# A nanobody against the C-terminal part of a sigma-70 factor: design notebook

A single glutamate, edged by leucine and methionine side chains, gives this site its character: a binder has to satisfy a negative charge and a greasy surface at once. The target is the RNA polymerase subunit sigma-70 from *Sellimonas intestinalis*, possibly one domain of it; sigma factors guide bacterial RNA polymerase to promoters. The binder is a nanobody of 114 residues.

Everything here was computed, not measured: structures came from a prediction model, and its interface score, not an assay, decided how each variant was judged.

Target sequence: MDKKILEDYIDACEFIKETEAEIKKLEMKKRFVQDKVRGSNPDWPYEERSFSLGGSVETAADAFTLAREKRILEEQRKVASDLKLGVEEWMKEIPFRMQRIIRYKFFNRLSWEEVAMLMGQKCTAGSVRMEYQRFMEEN

Starting binder sequence: QVQLVETGGGLVQPGGSLRLSCTASGFTIILNSMTWYRQAPGKQRELVAVIPPGDGNTNYTDSVRGRFTISRDNTKNMVYLQMNSLKPEDTAVYYCNVPVYDSWGQGTQVTVSS

In silico complex, binder last:
Amino acid sequence: MDKKILEDYIDACEFIKETEAEIKKLEMKKRFVQDKVRGSNPDWPYEERSFSLGGSVETAADAFTLAREKRILEEQRKVASDLKLGVEEWMKEIPFRMQRIIRYKFFNRLSWEEVAMLMGQKCTAGSVRMEYQRFMEEN
Amino acid sequence: QVQLVETGGGLVQPGGSLRLSCTASGFTIILNSMTWYRQAPGKQRELVAVIPPGDGNTNYTDSVRGRFTISRDNTKNMVYLQMNSLKPEDTAVYYCNVPVYDSWGQGTQVTVSS
């Protein structure tokens, strides 16, 4: 597991949430554009059976633009989701103590002093950091 | 925008109590560790207390252990520091912090004086 991937995990989780909200907004806009085109184009229902480019309607350029924007966001969300799932699957295979250390340090972004405080009275910032570093070197 | 606002500071006599509040906005505290720090005049900012998400154990710096209690209310998006048996050495500006966003409040002054 790469340290950079662990550092990116929480931002990937937030990006997924933000991207889902934006995709939902684009879906609502797409419905509005489609309804507007139906009102001005008597052949509009014919296009509902096929998404592709919407065919022959000039006002379908707005629907194409929104569909392209949605597809780009869906691709970006998938990248973040794959990172998130990869981290979560790797975390399940490591010792519980190391899972706690990694969650505190990288998912909550605590300092090593703060992590040591949560791990117990016999831990120092240096000892917890070294434990993490040795684990990551062996994996 | 991520914001933290501390309230509840003031002037108190030795042996007294204060409850500090930290109101968070722009994010939810439910999955985040939250901390209190303090800075006395002429000293470096020091960690006072930490509260992990969920039912994880809170912890404290030795000088306040048994006297201070950190707590949270996830429904109000607030963090608290109950300070009991206050001593003059507890005099400082107290800061709430959310480490994941590296965000700090403006602080609240606590003065313990006879």
């Amino acid at each position: 597991m790469d340290k950079k991937i662990l550092e990116d995990y929480i931002d990937a989780c937030e990006f997924i949430k933000e991207t889902e909200a934006e995709i939902k907004k684009l879906e609502m806009k797409k419905r509005f554009v489609q309804d507007k085109v139906r009102g001005s184009n008597p052949d509009w229902p014919y296009e509902e059976r096929s998404f592709s480019l919407g065919g022959s309607v000039e006002t379908a350029a707005d629907a194409f633009t929104l569909a392209r924007e949605k597809r780009i966001l869906e691709e970006q969300r998938k990248v973040a989701s794959d990172l998130k799932l990869g981290v979560e699957e790797w975390m399940k295979e490591i010792p519980f103590r190391m899972q706690r250390i990694i969650r505190y340090k990288f998912f909550n972004r605590l300092s090593w002093e703060e992590v040591a405080m949560l791990m117990g009275q016999k831990c120092t910032a240096g000892s917890v950091r070294m434990e993490y570093q040795r684990f990551m070197e062996e994996n | 925008q991520v914001q933290l606002v501390e309230t509840g500071g003031g002037l108190v006599q030795p042996g007294g109590s204060l409850r500090l509040s930290c109101t968070a906005s722009g994010f939810t505290i439910i999955l985040n560790s939250m901390t209190w720090y303090r800075q006395a005049p002429g000293k470096q900012r020091e960690l006072v207390a930490v509260i992990p998400p969920g039912d994880g154990n809170t912890n404290y710096t030795d000088s306040v252990r048994g006297r201070f209690t950190i707590s949270r209310d996830n429904t109000k998006n607030m963090v608290y520091l109950q300070m009991n048996s206050l001593k003059p050495e507890d005099t400082a500006v107290y800061y709430c912090n959310v480490p994941v966003y590296d965000s700090w409040g403006q602080g609240t002054q606590v003065t313990v004086s006879s």

Numbering runs sequentially along each chain, so the nanobody's numbers are not those of a standard antibody scheme.

The glutamate is the target's E114. Around it lie E113, M117 and L118 on helices and L110 in a loop, with N108 and R109 close by. In the starting model, the binder's T35 (CDR1) packed on E114, and Y37 (framework) hydrogen-bonded to it. L47 (framework) lay over E113, E114 and M117. In CDR2, V50 covered M117 and L118, P52 touched L118, and the N59 side chain hydrogen-bonded to the backbone of M117. S33 (CDR1) and P99 (CDR3) met L110, S33 also hydrogen-bonded to N108, and V100 (CDR3) lay against N108 and R109. This design was the first incumbent.

## 1. T35Q/V50H

Predicted binding of this binder to the target, given T35Q/V50H, dropped by a large margin, and the incumbent stayed. T35 had packed on the target's E114, and V50 on M117 and L118. The model placed neither new side chain reliably, so no replacement contacts can be described. One inference is that histidine, more polar than valine, suited the greasy M117 and L118 less well. The two replacements were not separated.

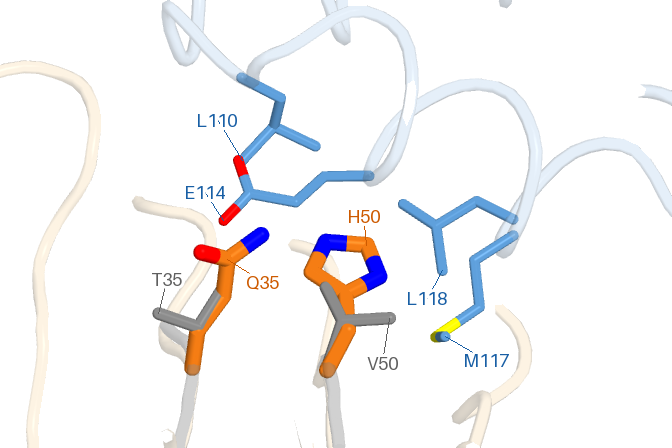
T35Q and V50H laid onto the earlier design's pose, old side chains gray, new ones orange, and the target's L110, E114, M117 and L118 blue. The close-ups each come from a single predicted structure, whose polar contacts are dashed; the text goes by what most predictions agree on, which may be fewer bonds.

## 2. N32G

For the N32G variant, binding to the target probably deteriorated, and the incumbent was kept. N32 sits in CDR1, next to S33, and had no lasting contact with the target. Glycine, which has no side chain, was not positioned with confidence either. The contacts therefore do not explain the decline; they show only that a residue can matter to the prediction without visibly touching the target.

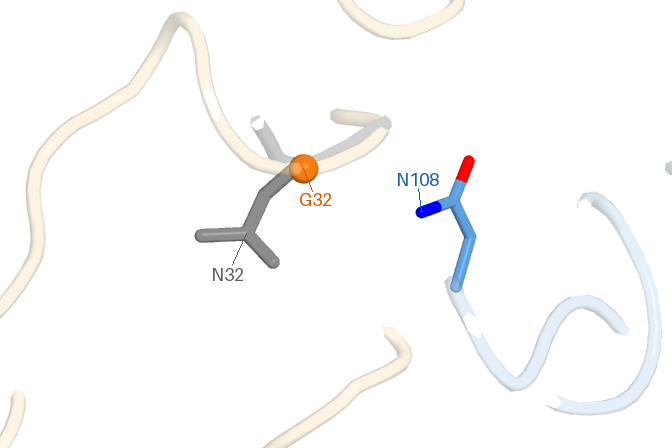
N32G laid onto the earlier design's pose, with the target's N108.

## 3. Y101K

Y101K against the target: unfavorable, by prediction. The incumbent again carried over. Y101 lies in CDR3, beside V100, and made no steady contact with the target. The lysine's position was uncertain too. The replacement exchanged an aromatic ring for a flexible positive charge, but the contacts do not show why that should cost binding.

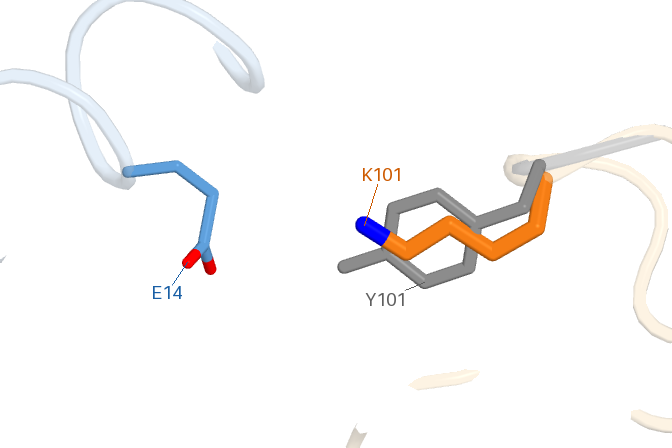
Y101K laid onto the earlier design's pose, with the target's E14.

## 4. P52K/N59I

In silico, P52K/N59I should lower affinity for the target, and by a lot; the incumbent stood. Both positions are in CDR2. P52 had packed on L118, while N59 had packed on M117 and hydrogen-bonded to its backbone. Neither new side chain received a dependable placement. Isoleucine's side chain cannot hydrogen-bond, so loss of the N59 bond is a likely part of the cost, though lysine at 52 may have contributed as well.

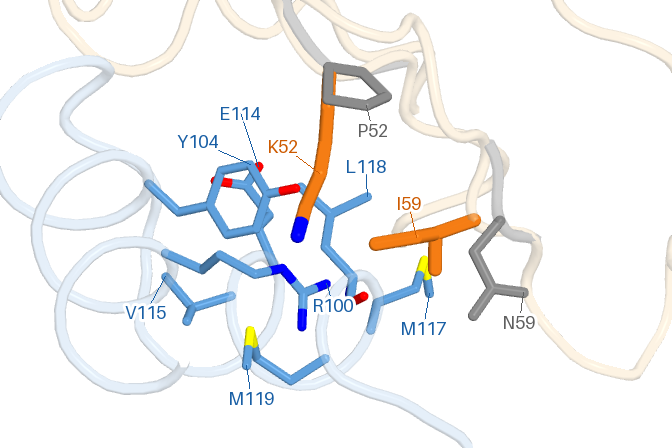
P52K and N59I laid onto the earlier design's pose, with the target's R100, Y104, E114, V115, M117, L118 and M119.

## 5. P52Y/N59D

Binding of this binder to the target, given P52Y/N59D, was predicted to drop, leaving the incumbent in place. The same two CDR2 contacts were at stake: P52 on L118, and N59 on M117 and its backbone. The model was again unsure where the new side chains went. Aspartate is close to asparagine in size but negatively charged, which may be unwelcome near E113 and E114. Tyrosine's bulk at 52 is another possible cause, and this round could not tell them apart.

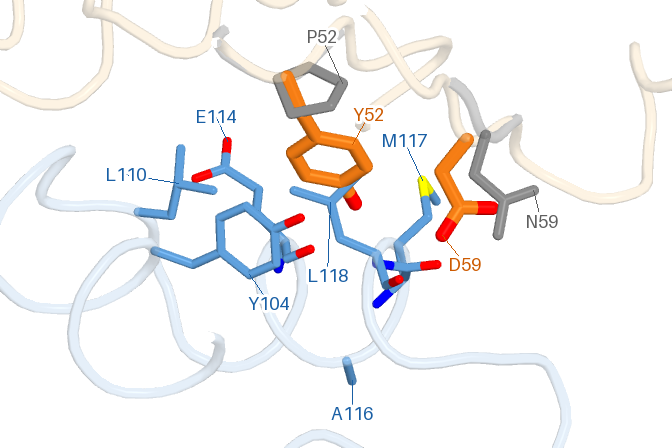
P52Y and N59D laid onto the earlier design's pose, with the target's Y104, L110, E114, A116, M117 and L118.

## 6. P52A

For the P52A variant, binding to the target probably improved, and it became the incumbent. In CDR2, proline had packed on L118 alone; alanine packed on both L118 and Y104. The likely reason is size: a small, nonpolar side chain may let this part of the loop sit well against the two target residues. Here the replacement stood alone, so the predicted gain belongs to it.

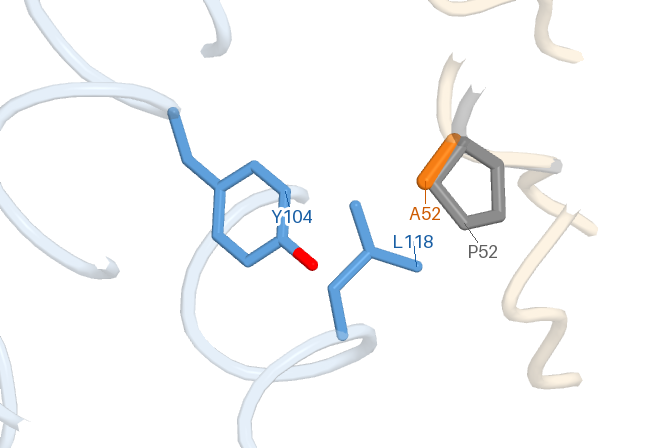
P52A, with the old binder laid onto the new pose, and the target's Y104 and L118.

## 7. T35H/T58V

T35H/T58V against the target: strongly unfavorable, as modelled. The P52A design remained the incumbent. T35 in CDR1 had packed on E114, while T58 in CDR2 had only a marginal contact with L118. Neither histidine nor valine was placed with any certainty. The contacts offer no firm reason for the fall, and the pair leaves open which replacement did the harm.

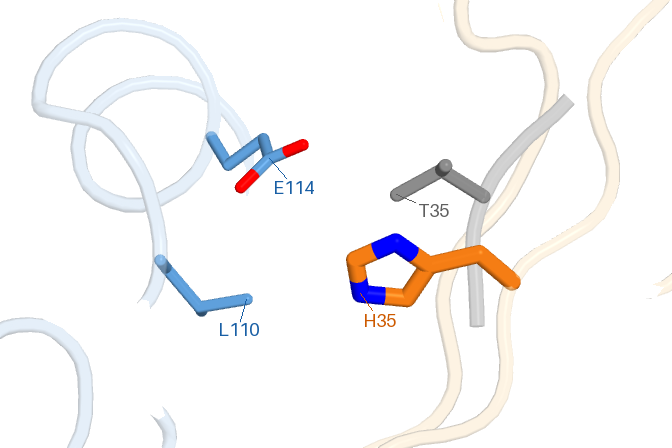
T35H, with the target's L110 and E114.

## 8. P53A/P99V

In silico, P53A/P99V should lower affinity for the target substantially, so the incumbent did not change. P53, in CDR2, had grazed N108; P99, in CDR3, had packed on L110. No trustworthy position emerged for either new side chain. Valine is as greasy as proline, so polarity does not account for the result, and the contacts suggest no other cause.

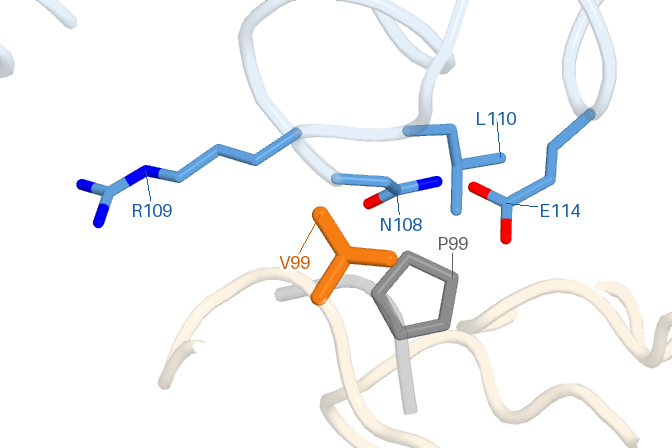
P99V, with the target's N108, R109, L110 and E114.

## 9. S33A

Binding of this binder to the target, given S33A, was predicted to rise, and the variant was carried forward. S33 is in CDR1. Its hydrogen bond to N108 in the starting model was no longer listed in the incumbent, where it simply packed on L110. Alanine kept that packing, while Y37 lost its packing on E114. A plausible reading is that a nonpolar side chain suits the greasy L110 better than a hydroxyl does.

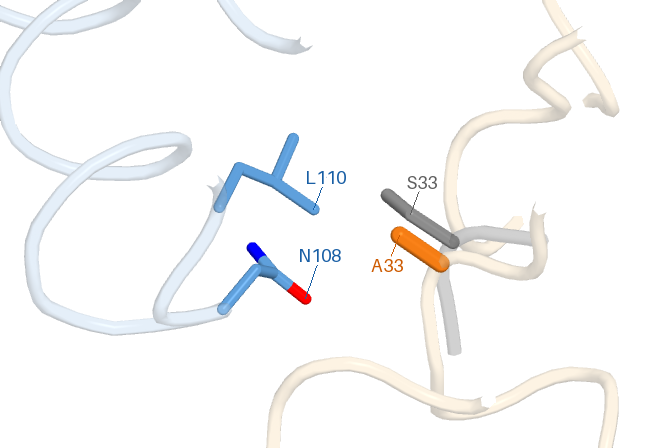
S33A, with the target's N108 and L110.

## 10. T35E

For the T35E variant, binding to the target probably persisted about unchanged, so the incumbent was retained. Threonine had packed on E114; glutamate put a second negative charge close to it. Elsewhere, A33 gained packing on N108 and a hydrogen bond to it from its own backbone, and P53 reached Y104. Against that, L47 lost its packing on E113 and E114, and V50 lost M117. The repulsion expected between like charges may have been offset by the gains.

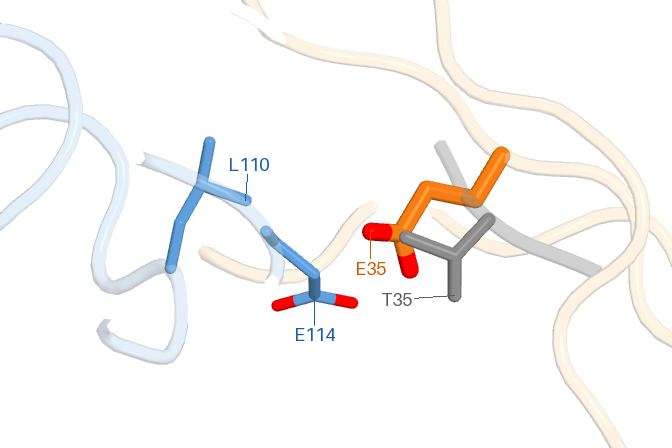
T35E, with the target's L110 and E114.

## 11. P99Q/V100Q

P99Q/V100Q against the target: strongly unfavorable in the prediction. The incumbent held. Both residues belong to CDR3, where P99 had packed on L110 and V100 on N108 and R109. The model could not settle either glutamine. Polar glutamine may be a poor partner for L110, but the pair does not show how much each position contributed.

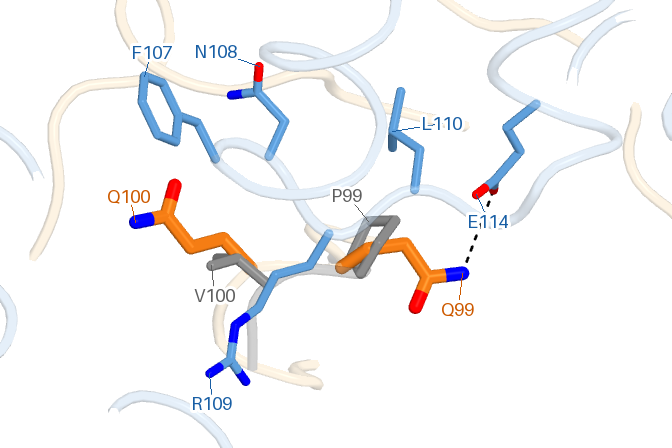
P99Q and V100Q, with the target's F107, N108, R109, L110 and E114.

## 12. A52L

In silico, A52L should lower affinity for the target, and alanine stayed in the incumbent. Leucine at this CDR2 position packed on Y104 and L118, so local contact was not lacking. What disappeared was the packing of A33 on L110. The inference is that leucine's extra bulk cost more in the fit elsewhere than it earned locally.

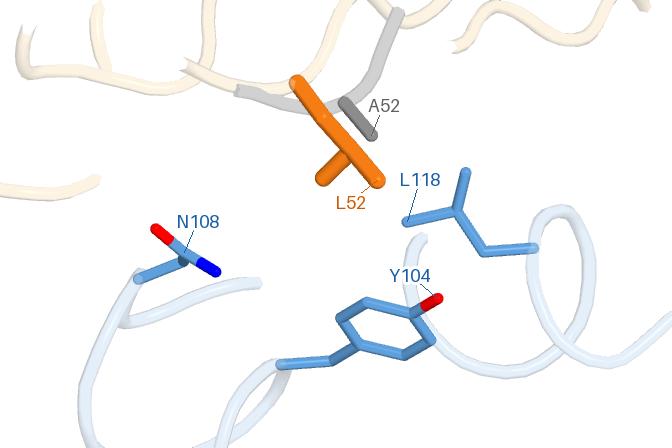
A52L, with the target's Y104, N108 and L118.

## 13. T58S/V100R

Binding of this binder to the target, given T58S/V100R, was predicted to rise, and both replacements entered the incumbent. In CDR3, V100 had packed on N108 and R109. R100 instead packed on I10 and N108, formed a salt bridge with E14, and shared a backbone-to-backbone hydrogen bond with N108. In CDR2, S58 made only slight contact with L118. A33 gained packing on N108 and a backbone hydrogen bond to it, and the N57 side chain hydrogen-bonded to the backbone of L118. Opposite charges on R100 and E14 offer a possible reason, but the pair does not isolate it.

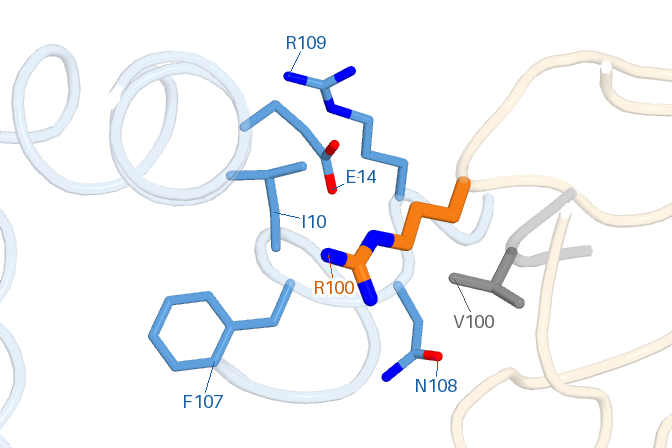
V100R, with the target's I10, E14, F107, N108 and R109.

## 14. R100L

For the R100L variant, binding to the target probably persisted nearly unchanged, and the incumbent kept its arginine. Leucine gave up the salt bridge with E14 and the packing on I10. It kept the backbone-to-backbone hydrogen bond with N108, packed on N108 and R109, and added a backbone hydrogen bond to R109. Greasy packing seems able to stand in for the charge pair here, so the salt bridge cannot simply be credited with the previous round's gain.

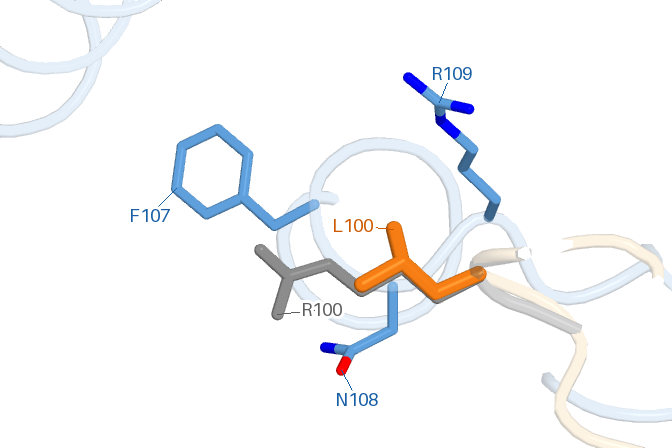
R100L, with the old binder laid onto the new pose, and the target's F107, N108 and R109.

## 15. T35S/Y101R

T35S/Y101R against the target: strongly unfavorable, as computed. The incumbent was unchanged. S35 exchanged threonine's packing on E114 for a hydrogen bond to it. Y101 had only brushed E14, and R101 found no steady partner, despite its positive charge. A33 also lost its backbone hydrogen bond to N108. That loss may have contributed, but the contacts do not clearly explain so large a fall, nor divide it between the replacements.

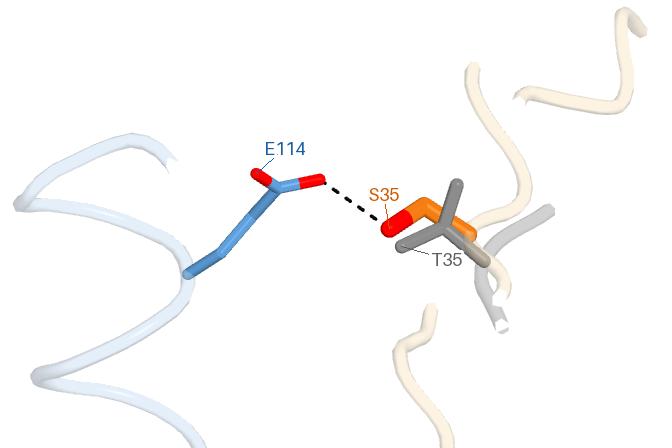
T35S, with the target's E114.

## 16. T35R

In silico, T35R should lower affinity for the target, and threonine stayed. R35 did form a salt bridge with E114, P53 gained packing on Y104, and R100 gained a backbone hydrogen bond to R109. Yet Y37 lost its hydrogen bond to E114, L47 its packing on E113, and V50 its packing on M117. The large arginine probably gained its charge pair at the expense of neighboring contacts.

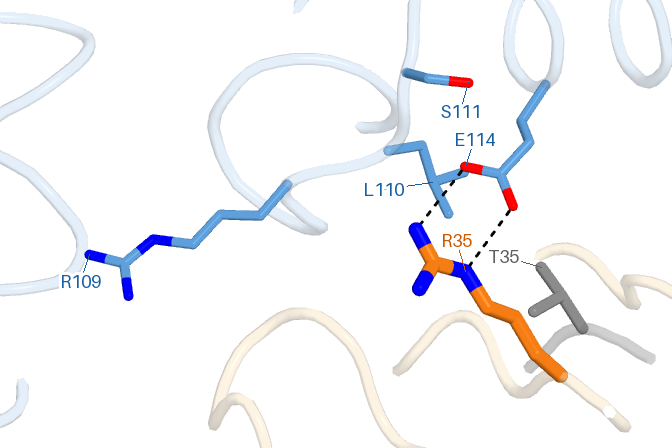
T35R, with the target's R109, L110, S111 and E114.

## The final design

The last incumbent was the best overall: the starting nanobody with S33A, P52A, T58S and V100R. Its predicted binding was far better than the start's, and its modelled interface is moderately confident.

Final binder sequence: QVQLVETGGGLVQPGGSLRLSCTASGFTIILNAMTWYRQAPGKQRELVAVIAPGDGNSNYTDSVRGRFTISRDNTKNMVYLQMNSLKPEDTAVYYCNVPRYDSWGQGTQVTVSS

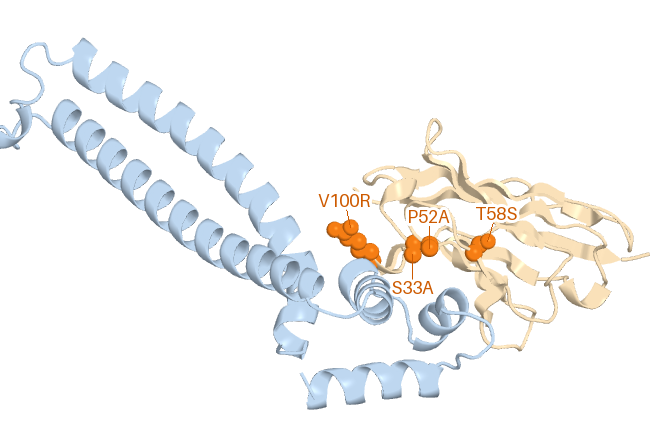
The whole final complex, target pale blue and binder pale orange, with the side chains that differ from the start as orange spheres.

## What this target wants from a binder

The predictions favor small, nonpolar side chains at binder positions 33 and 52. Alanine at 33 meets L110 and N108; alanine at 52 meets Y104 and L118, where proline and leucine both fared worse. Lysine and tyrosine at 52 failed only in company, so their own cost is unknown.

Facing E114, threonine at 35 is the safest choice. Glutamate was tolerated and arginine was worse despite its salt bridge, so charge matching alone is a poor guide. Glutamine, histidine and serine were tried only in losing pairs.

Position 100 accepts arginine, reaching E14, or leucine, packing on N108 and R109. Asparagine at 59, valine at 50 and proline at 99 look worth keeping for their contacts with M117, L118 and L110, though every replacement there came in a pair. Y37 and L47, never replaced, support the area around E114. N32 and Y101 also deserve caution: glycine at 32 and lysine at 101 each hurt the prediction alone, without a visible reason.

Above all, the predictions favor judging a new contact by what its neighbors lose.